Nanobody substitutions against an IrrE N-terminal-like domain

The nanobody covers a patch of strands and loops on an IrrE N-terminal-like domain-containing protein from Bacillota. The strands offer valine, isoleucine and tyrosine side chains, and an adjoining loop presents methionine, leucine, proline and arginine. All structures and effects described here are computed, not measured.

Target: MKAKDIKKLAEDLRKNYNTRNPFELAEKYGIRVVVSKMLPIDRKAYTIRSDNYPTIIIINGRYEHKSQLVLCAHELGHALLHSDDINNFAVTSKNAFKNVEYEANLFAVSLLFNESDFNMKVLNMSNYLLKQVLDYNIAVEE

Starting nanobody: QVQLQESGGGLVQAGGSLRLSCAASGNRFVLDFSGWYRQAPGKEREFVAAIFRSSRTDYADSVKGRFTISRDNAKNTVYLQMNSLKPEDTAVYYCASFFTDYWGQGTQVTVSS

Co-folded model of the target and the binder:
Amino acid sequence: MKAKDIKKLAEDLRKNYNTRNPFELAEKYGIRVVVSKMLPIDRKAYTIRSDNYPTIIIINGRYEHKSQLVLCAHELGHALLHSDDINNFAVTSKNAFKNVEYEANLFAVSLLFNESDFNMKVLNMSNYLLKQVLDYNIAVEE
Amino acid sequence: QVQLQESGGGLVQAGGSLRLSCAASGNRFVLDFSGWYRQAPGKEREFVAAIFRSSRTDYADSVKGRFTISRDNAKNTVYLQMNSLKPEDTAVYYCASFFTDYWGQGTQVTVSS
Repeated sequence: MKAKDIKKLAEDLRKNYNTRNPFELAEKYGIRVVVSKMLPIDRKAYTIRSDNYPTIIIINGRYEHKSQLVLCAHELGHALLHSDDINNFAVTSKNAFKNVEYEANLFAVSLLFNESDFNMKVLNMSNYLLKQVLDYNIAVEE
Repeated sequence: QVQLQESGGGLVQAGGSLRLSCAASGNRFVLDFSGWYRQAPGKEREFVAAIFRSSRTDYADSVKGRFTISRDNAKNTVYLQMNSLKPEDTAVYYCASFFTDYWGQGTQVTVSS
């Protein structure tokens, strides 16, 4: 899927459902989101796929609510774009994981932010810059 | 009502092995995202290992290569095979269900030099 199509998907979701809240969007897609306080701090989130069962997103509840929105948006990107992510170890090229994370970060930034929030176009952002935008908004709950 | 029952703990010499078991009752999805934590005296509870419904696994760096988590769906049981045990592995080991946010009661593992 091309980067411009990912950005457009995120923007169309905001418009079509009149929300940028990834928890609400996950519900629209039948994706169950579970917030767990049992996860260690260095395990932020997971997307879990199984045959015959709905996709589940697990968010670390030890992070602040606004951080949970960022984490959920990133995982929603995986859930919508990467149907093979958990099951593709045998077929994954060595660069597939980098592209997968870029796509999820691009989706999350495009969903959560307006392009006018930046001094540059989102499609010109590297994965490093996209990740920095997201990471600035992630904090552990005190 | 969910219940997790750990077993297999005990006393073992350094370099030895133990296999912990966690049997689940109640909802059949309890072990879909499950794992092990441990707590040594005077320390915070720490993550050890997790297993997903897909059978993917995740490990703490301190146990990677020595511990193996596995699941038997027919028995609704998760296992932790602990090899090359060190005195630092001494702790109460807890089974956890991340899906239901529930803990077992724990099993003591003591590794002597």

Residues are numbered sequentially along each chain, not by an antibody scheme. Each mutant is built from and compared with the working design, the best so far. Substitutions are always in the binder.

1. What does proline do in place of Arg28, a CDR1 residue with no steady target contact? The complex is predicted to be about as stable as before, so the working design stands. Proline makes no lasting contact either, which probably explains the tolerance.

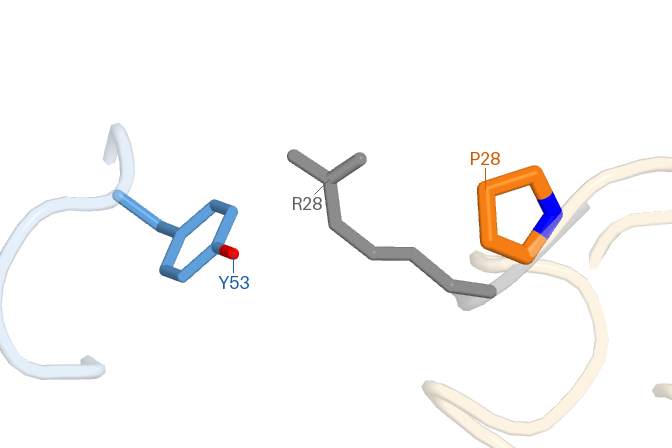
Proline in place of Arg28 near target Tyr53, with the old side chain gray, the new one orange and the target blue. These views use one predicted model apiece and draw its polar contacts as dashes; the discussion ignores those that don't recur across predictions.

2. What follows from histidine in place of Arg53, methionine in place of Asp58, tryptophan in place of Phe99 and methionine in place of Tyr102? In CDR2, Arg53 lies against target Tyr53, while Asp58 forms a salt bridge with target Arg43 and a hydrogen bond to target Tyr46. In CDR3, Phe99 covers target Arg32 and Val34, and Tyr102 grazes target Met38. The set is predicted to destabilize the complex and is dropped. The mutant cannot be placed reliably, so losing the salt bridge is only a possible cause.

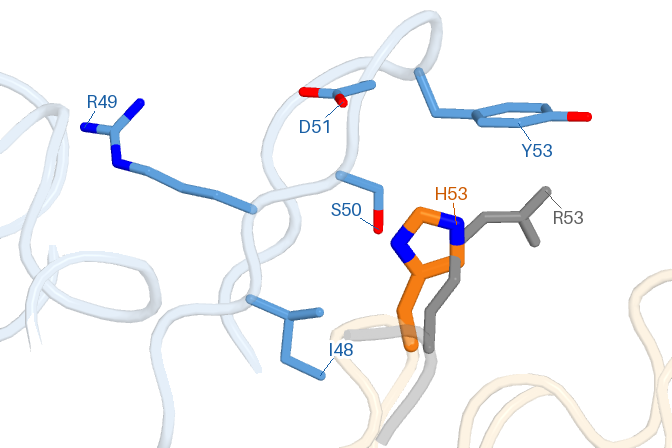
Histidine in place of Arg53, overlaid on the earlier pose near target Arg49, Ser50 and Tyr53.

3. How does the binder fare with alanine in place of Val30, valine in place of Arg53, glycine in place of Ser54 and isoleucine in place of Arg56? Arg53 meets target Tyr53, Ser54 brushes target Arg49, and the other two lack steady contacts. Together these are predicted to stabilize the complex, and all four are kept. Val53 retains target Tyr53, the new isoleucine reaches target Ile48, Gly54 skims target Ser50 and Tyr53, and Ala30 stays clear. Binder Phe33 trades target Leu39 for target Ile56, and Asp58 settles against target Tyr46. Branched nonpolar groups may suit this oily surface better than arginines, though no substitution is isolated.

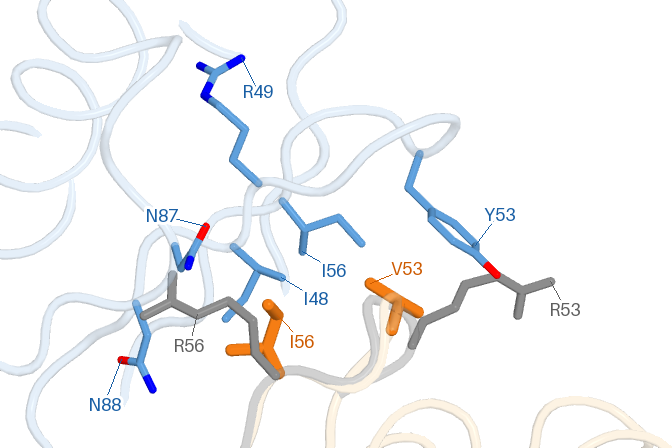
Isoleucine in place of Arg56 and valine in place of Arg53, with the binders superimposed near target Ile48, Tyr53 and Ile56.

4. What about leucine in place of Phe33, the CDR1 residue resting on target Ile56 and Ile58? The prediction is a more stable complex, and leucine joins the working design. It keeps both contacts and adds target Val34, while binder Val53 gains target Ile56 and Asp101 closes on target Ser36. Leucine probably fits among these branched side chains better than a flat ring does.

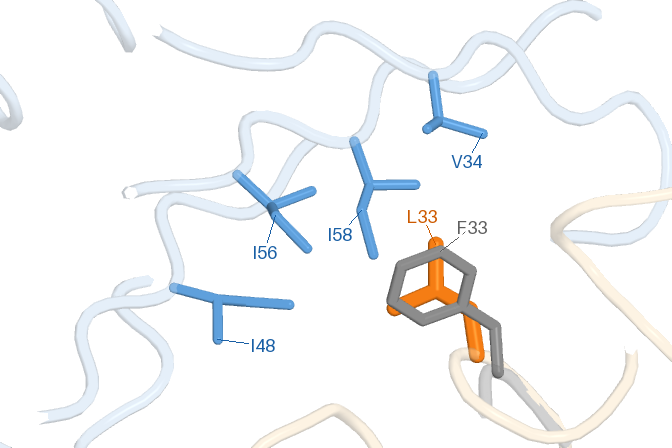
Leucine in place of Phe33 among target Val34, Ile48, Ile56 and Ile58.

5. What happens with serine in place of both Leu33 and Ala96? Leu33 contacts target Val34, Ile56 and Ile58, and Ala96 in CDR3 just reaches target Met38. Predicted stability falls, and neither serine is kept. Ser33 only grazes target Ile58, Ser96 remains marginal, and packing is lost between Phe99 and target Arg32 and between Asp101 and target Ser36. A small polar residue at 33 likely leaves the hydrophobic patch unfilled, although Ser96 may contribute.

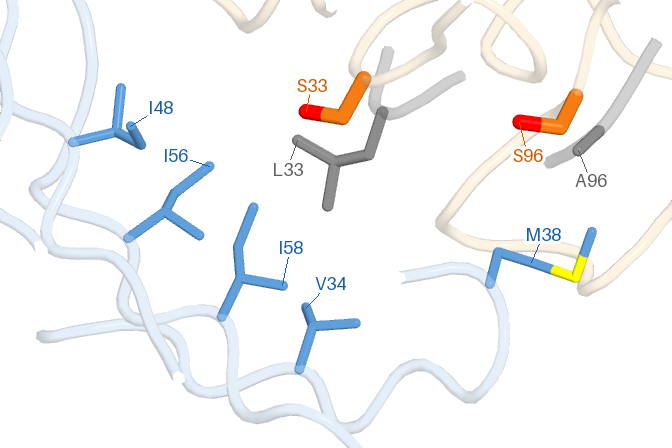
Serine in place of Leu33 and Ala96 near target Val34, Met38 and Ile58.

6. What comes of tyrosine in place of Phe52, phenylalanine in place of Ser97, isoleucine in place of Phe99 and tryptophan in place of Tyr102? Phe52 in CDR2 spans target Tyr46, Ile48 and Ile58, Phe99 lies on target Arg32, and the others skim target Met38. This mutant is predicted to destabilize the complex greatly and is discarded. Tyr52 holds only target Ile48, Ile99 shifts to target Val34, and Asp58 stops packing against target Tyr46. The larger rings at 97 and 102 gain nothing. The added hydroxyl at 52 may disturb a close nonpolar fit, but any of the four could be responsible.

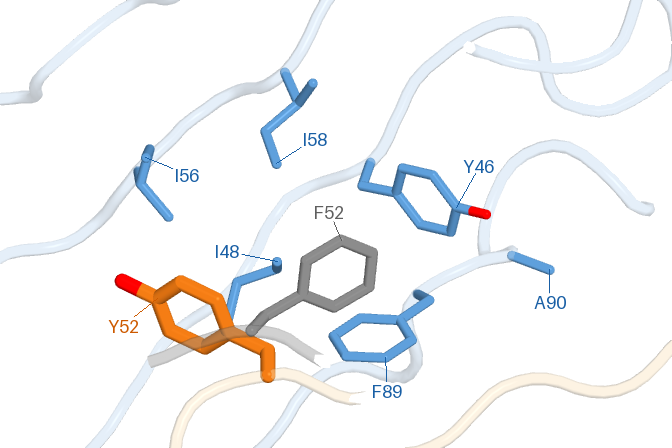
Tyrosine in place of Phe52 beside target Tyr46, Ile48 and Ile58.

7. How does valine behave in place of Leu33, which touches target Val34, Ile56 and Ile58? It is predicted to destabilize the complex, so leucine stays. Valine makes only glancing contact with target Ile58, and Asp101 no longer packs against target Ser36. Being hydrophobic is apparently not enough here: one carbon shorter, valine seems to lack the reach.

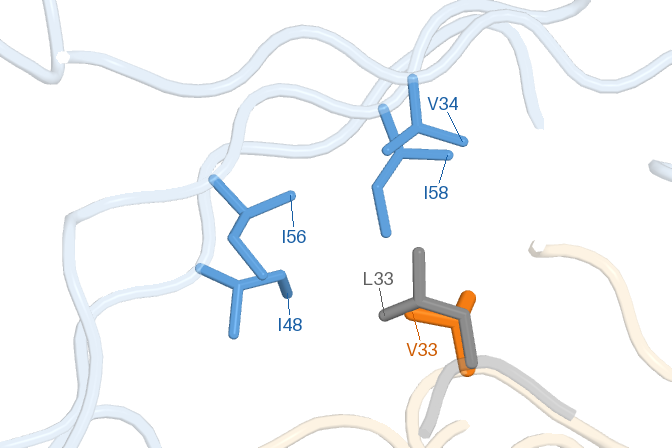
Valine in place of Leu33 facing target Val34, Ile56 and Ile58.

8. What is the effect of alanine in place of Ser34 and leucine in place of Phe99? Ser34 in CDR1 has no steady target contact, and Phe99 leans on target Arg32. The pair is predicted to stabilize the complex and is carried forward. Leu99 lies against target Val34, while Ala34 stays off the target. Aliphatic packing may help, but isoleucine made the same contact in mutant 6, and alanine could act within the nanobody's fold, so the credit cannot be divided.

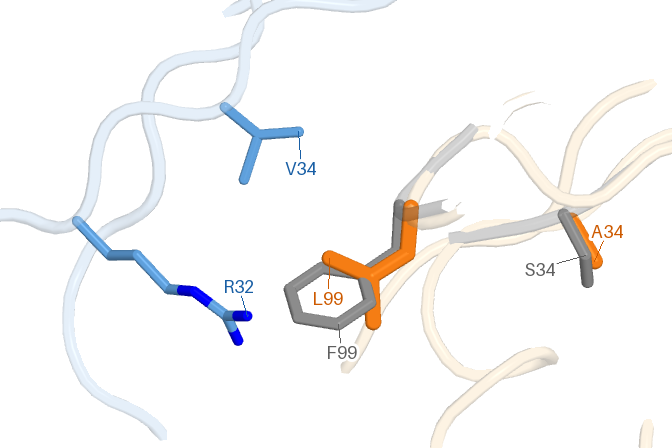
Leucine in place of Phe99 and alanine in place of Ser34, with target Arg32 and Val34.

9. What does aspartate do in place of Ser55, a CDR2 residue without a lasting target contact? Predicted stability hardly moves, and serine is retained. The new charge finds no partner on the target, which likely explains its lack of effect.

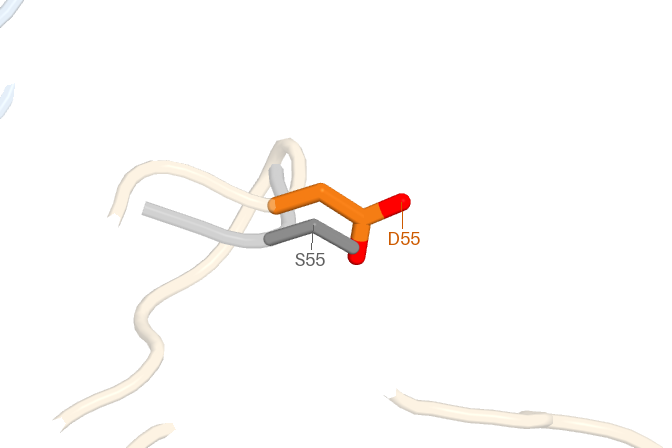
Aspartate in place of Ser55, with no target residue close enough to draw.

10. What results from isoleucine in place of Ser97 and asparagine in place of Asp101? Ser97 brushes target Met38. Asp101, also in CDR3, packs against that methionine and hydrogen-bonds to target Ser36 and the backbone of target Lys37. A large destabilization is predicted, and both are rejected. Yet Asn101 keeps these contacts, adding a hydrogen bond to the target's Met38 backbone and packing against its Lys37, while Ile97 remains peripheral. The contacts do not explain the result; the lost charge or an altered loop shape might.

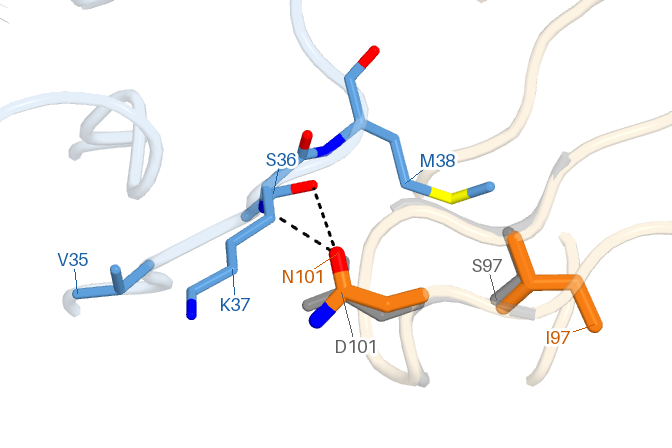
Asparagine in place of Asp101 and isoleucine in place of Ser97 beside target Ser36, Lys37 and Met38.

11. How does proline in place of Arg28, which still has no steady contact, fare in the present working design? Again the predicted stability is essentially unchanged, and arginine stays. Proline also remains off the target, suggesting that this position matters little.

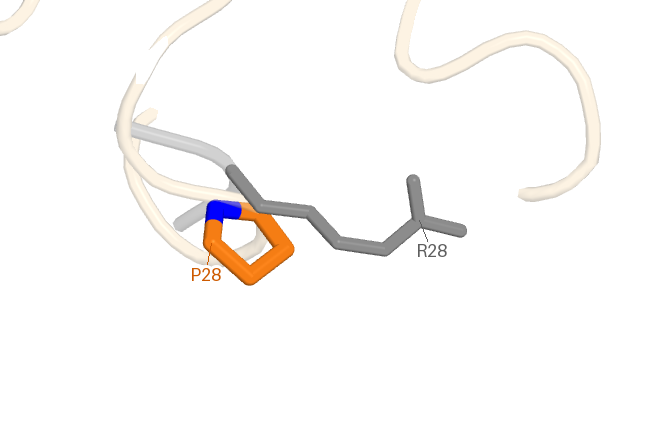
Proline in place of Arg28, with no target residue within drawing range.

12. What happens with phenylalanine in place of Leu33, leucine in place of Val53, glutamate in place of Ser97 and leucine in place of Phe98? Leu33 now touches target Val34 and Ile58, Val53 meets target Tyr53 and Ile56, and Ser97 skims target Met38. Phe98 in CDR3 covers target Met38 and Leu39. The combination is predicted to destabilize the complex and is set aside. Phe33 exchanges target Val34 for target Ile56, Leu53 retains only target Tyr53, and Glu97 stays marginal. Leu98 preserves a backbone hydrogen bond to target Ser36 but loses the ring's packing. Ala96 leaves target Met38 and Asp101 loses both hydrogen bonds, although Asp58 and Leu99 gain some packing. A loosened CDR3 is a plausible cause, alongside the reversal of substitution made in mutant 4.

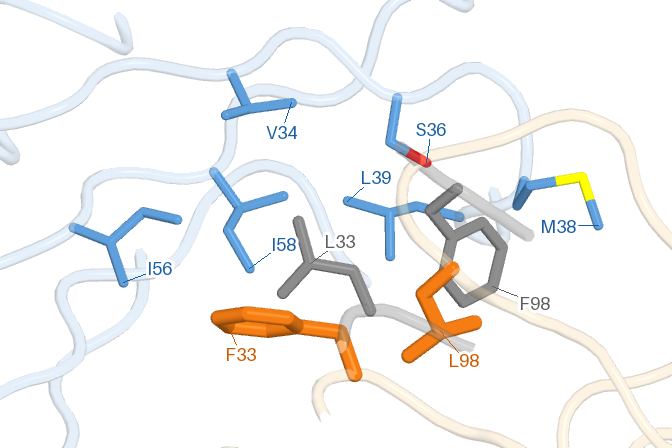
Leucine in place of Phe98 and phenylalanine in place of Leu33 near target Val34, Met38, Leu39 and Ile58.

13. What about glutamate in place of Asp58, which pairs with target Arg43 and both hydrogen-bonds to and packs against target Tyr46? The complex is predicted to be less stable, so aspartate remains. Glutamate keeps those interactions and adds packing on target Arg43, but the backbone of binder Tyr59 loses its hydrogen bond to that arginine. The extra methylene probably upsets the spacing.

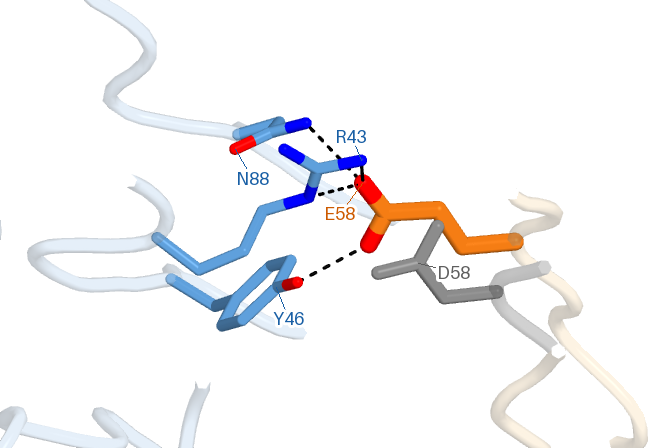
Glutamate in place of Asp58 with target Arg43, Tyr46 and Asn88.

14. What follows from tryptophan in place of Asp58 and glycine in place of Tyr59? Both original residues hold target Arg43, and Asp58 also bonds to target Tyr46. Predicted stability drops sharply, and the working design stands. Trp58 merely rests on target Tyr46, and Gly59 has no steady contact. Leu33 loses target Ile58 and Phe47 loses target Arg43, though binder Asp32 gains a hydrogen bond to target Tyr53. Dismantling the network around the arginine is the likely cost.

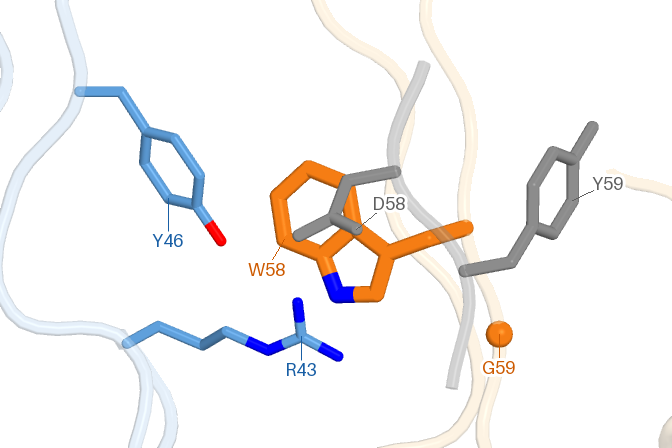
Tryptophan in place of Asp58 and glycine in place of Tyr59 near target Arg43 and Tyr46.

15. What comes of phenylalanine in place of Asp58, the partner of target Arg43 and Tyr46, with glycine in place of Ser97, at the edge of target Met38? These are predicted to destabilize the complex severely, and neither is kept. No dependable pose emerges. Phenylalanine cannot form the salt bridge, and glycine may loosen CDR3, but their effects cannot be separated.

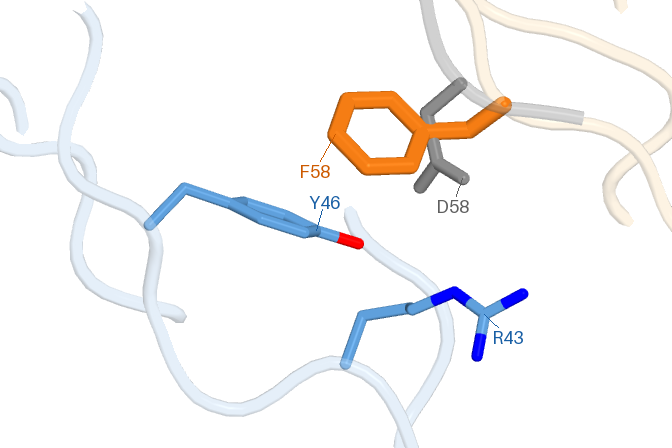
Phenylalanine in place of Asp58, shown with target Arg43 and Tyr46.

The best design overall is mutant 8, which combines Ala30, Leu33, Ala34, Val53, Gly54, Ile56 and Leu99. It is predicted to form a much more stable complex than the starting nanobody, with moderate confidence in the modelled interface.

Final nanobody: QVQLQESGGGLVQAGGSLRLSCAASGNRFALDLAGWYRQAPGKEREFVAAIFVGSITDYADSVKGRFTISRDNAKNTVYLQMNSLKPEDTAVYYCASFLTDYWGQGTQVTVSS

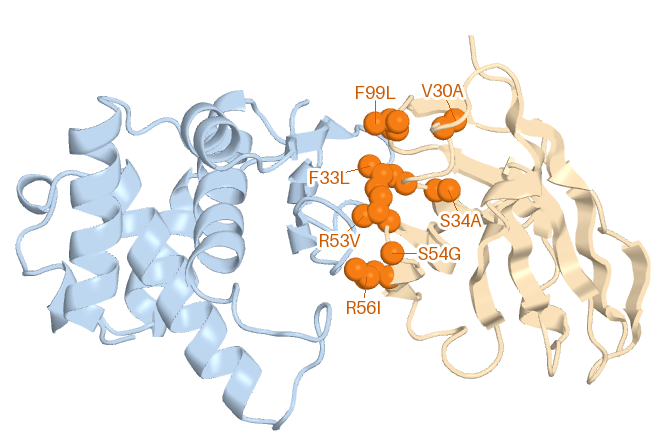
The final complex, with the target pale blue, the binder pale orange and side chains that differ from the start as orange spheres.

On the target's strands, the predictions favor well-fitted hydrophobic side chains. Binder position 33 prefers leucine to phenylalanine or valine against target Val34 and Ile58. Binder Phe52, Val53, Ile56 and Leu99 extend this cover across target Val34, Tyr46, Ile48, Tyr53 and Ile56, though none was tested alone.

At target Arg43 and Tyr46, the predictions favor a short acidic side chain, binder Asp58, supported by the Tyr59 backbone and framework Phe47. Around target Ser36 to Leu39, they favor keeping the ring of binder Phe98 and the carboxylate of Asp101, on evidence from combined substitutions. The binder's Tyr37, Ala96 and Trp103 also surround target Met38.

The changes to avoid are shortening the side chain at binder position 33 and lengthening or neutralizing Asp58. Replacing Ser97 also calls for caution, since every mutant that does so is predicted to be less stable, although always alongside other substitutions. The changes tried at positions 28 and 55, away from the interface, offer no predicted gain.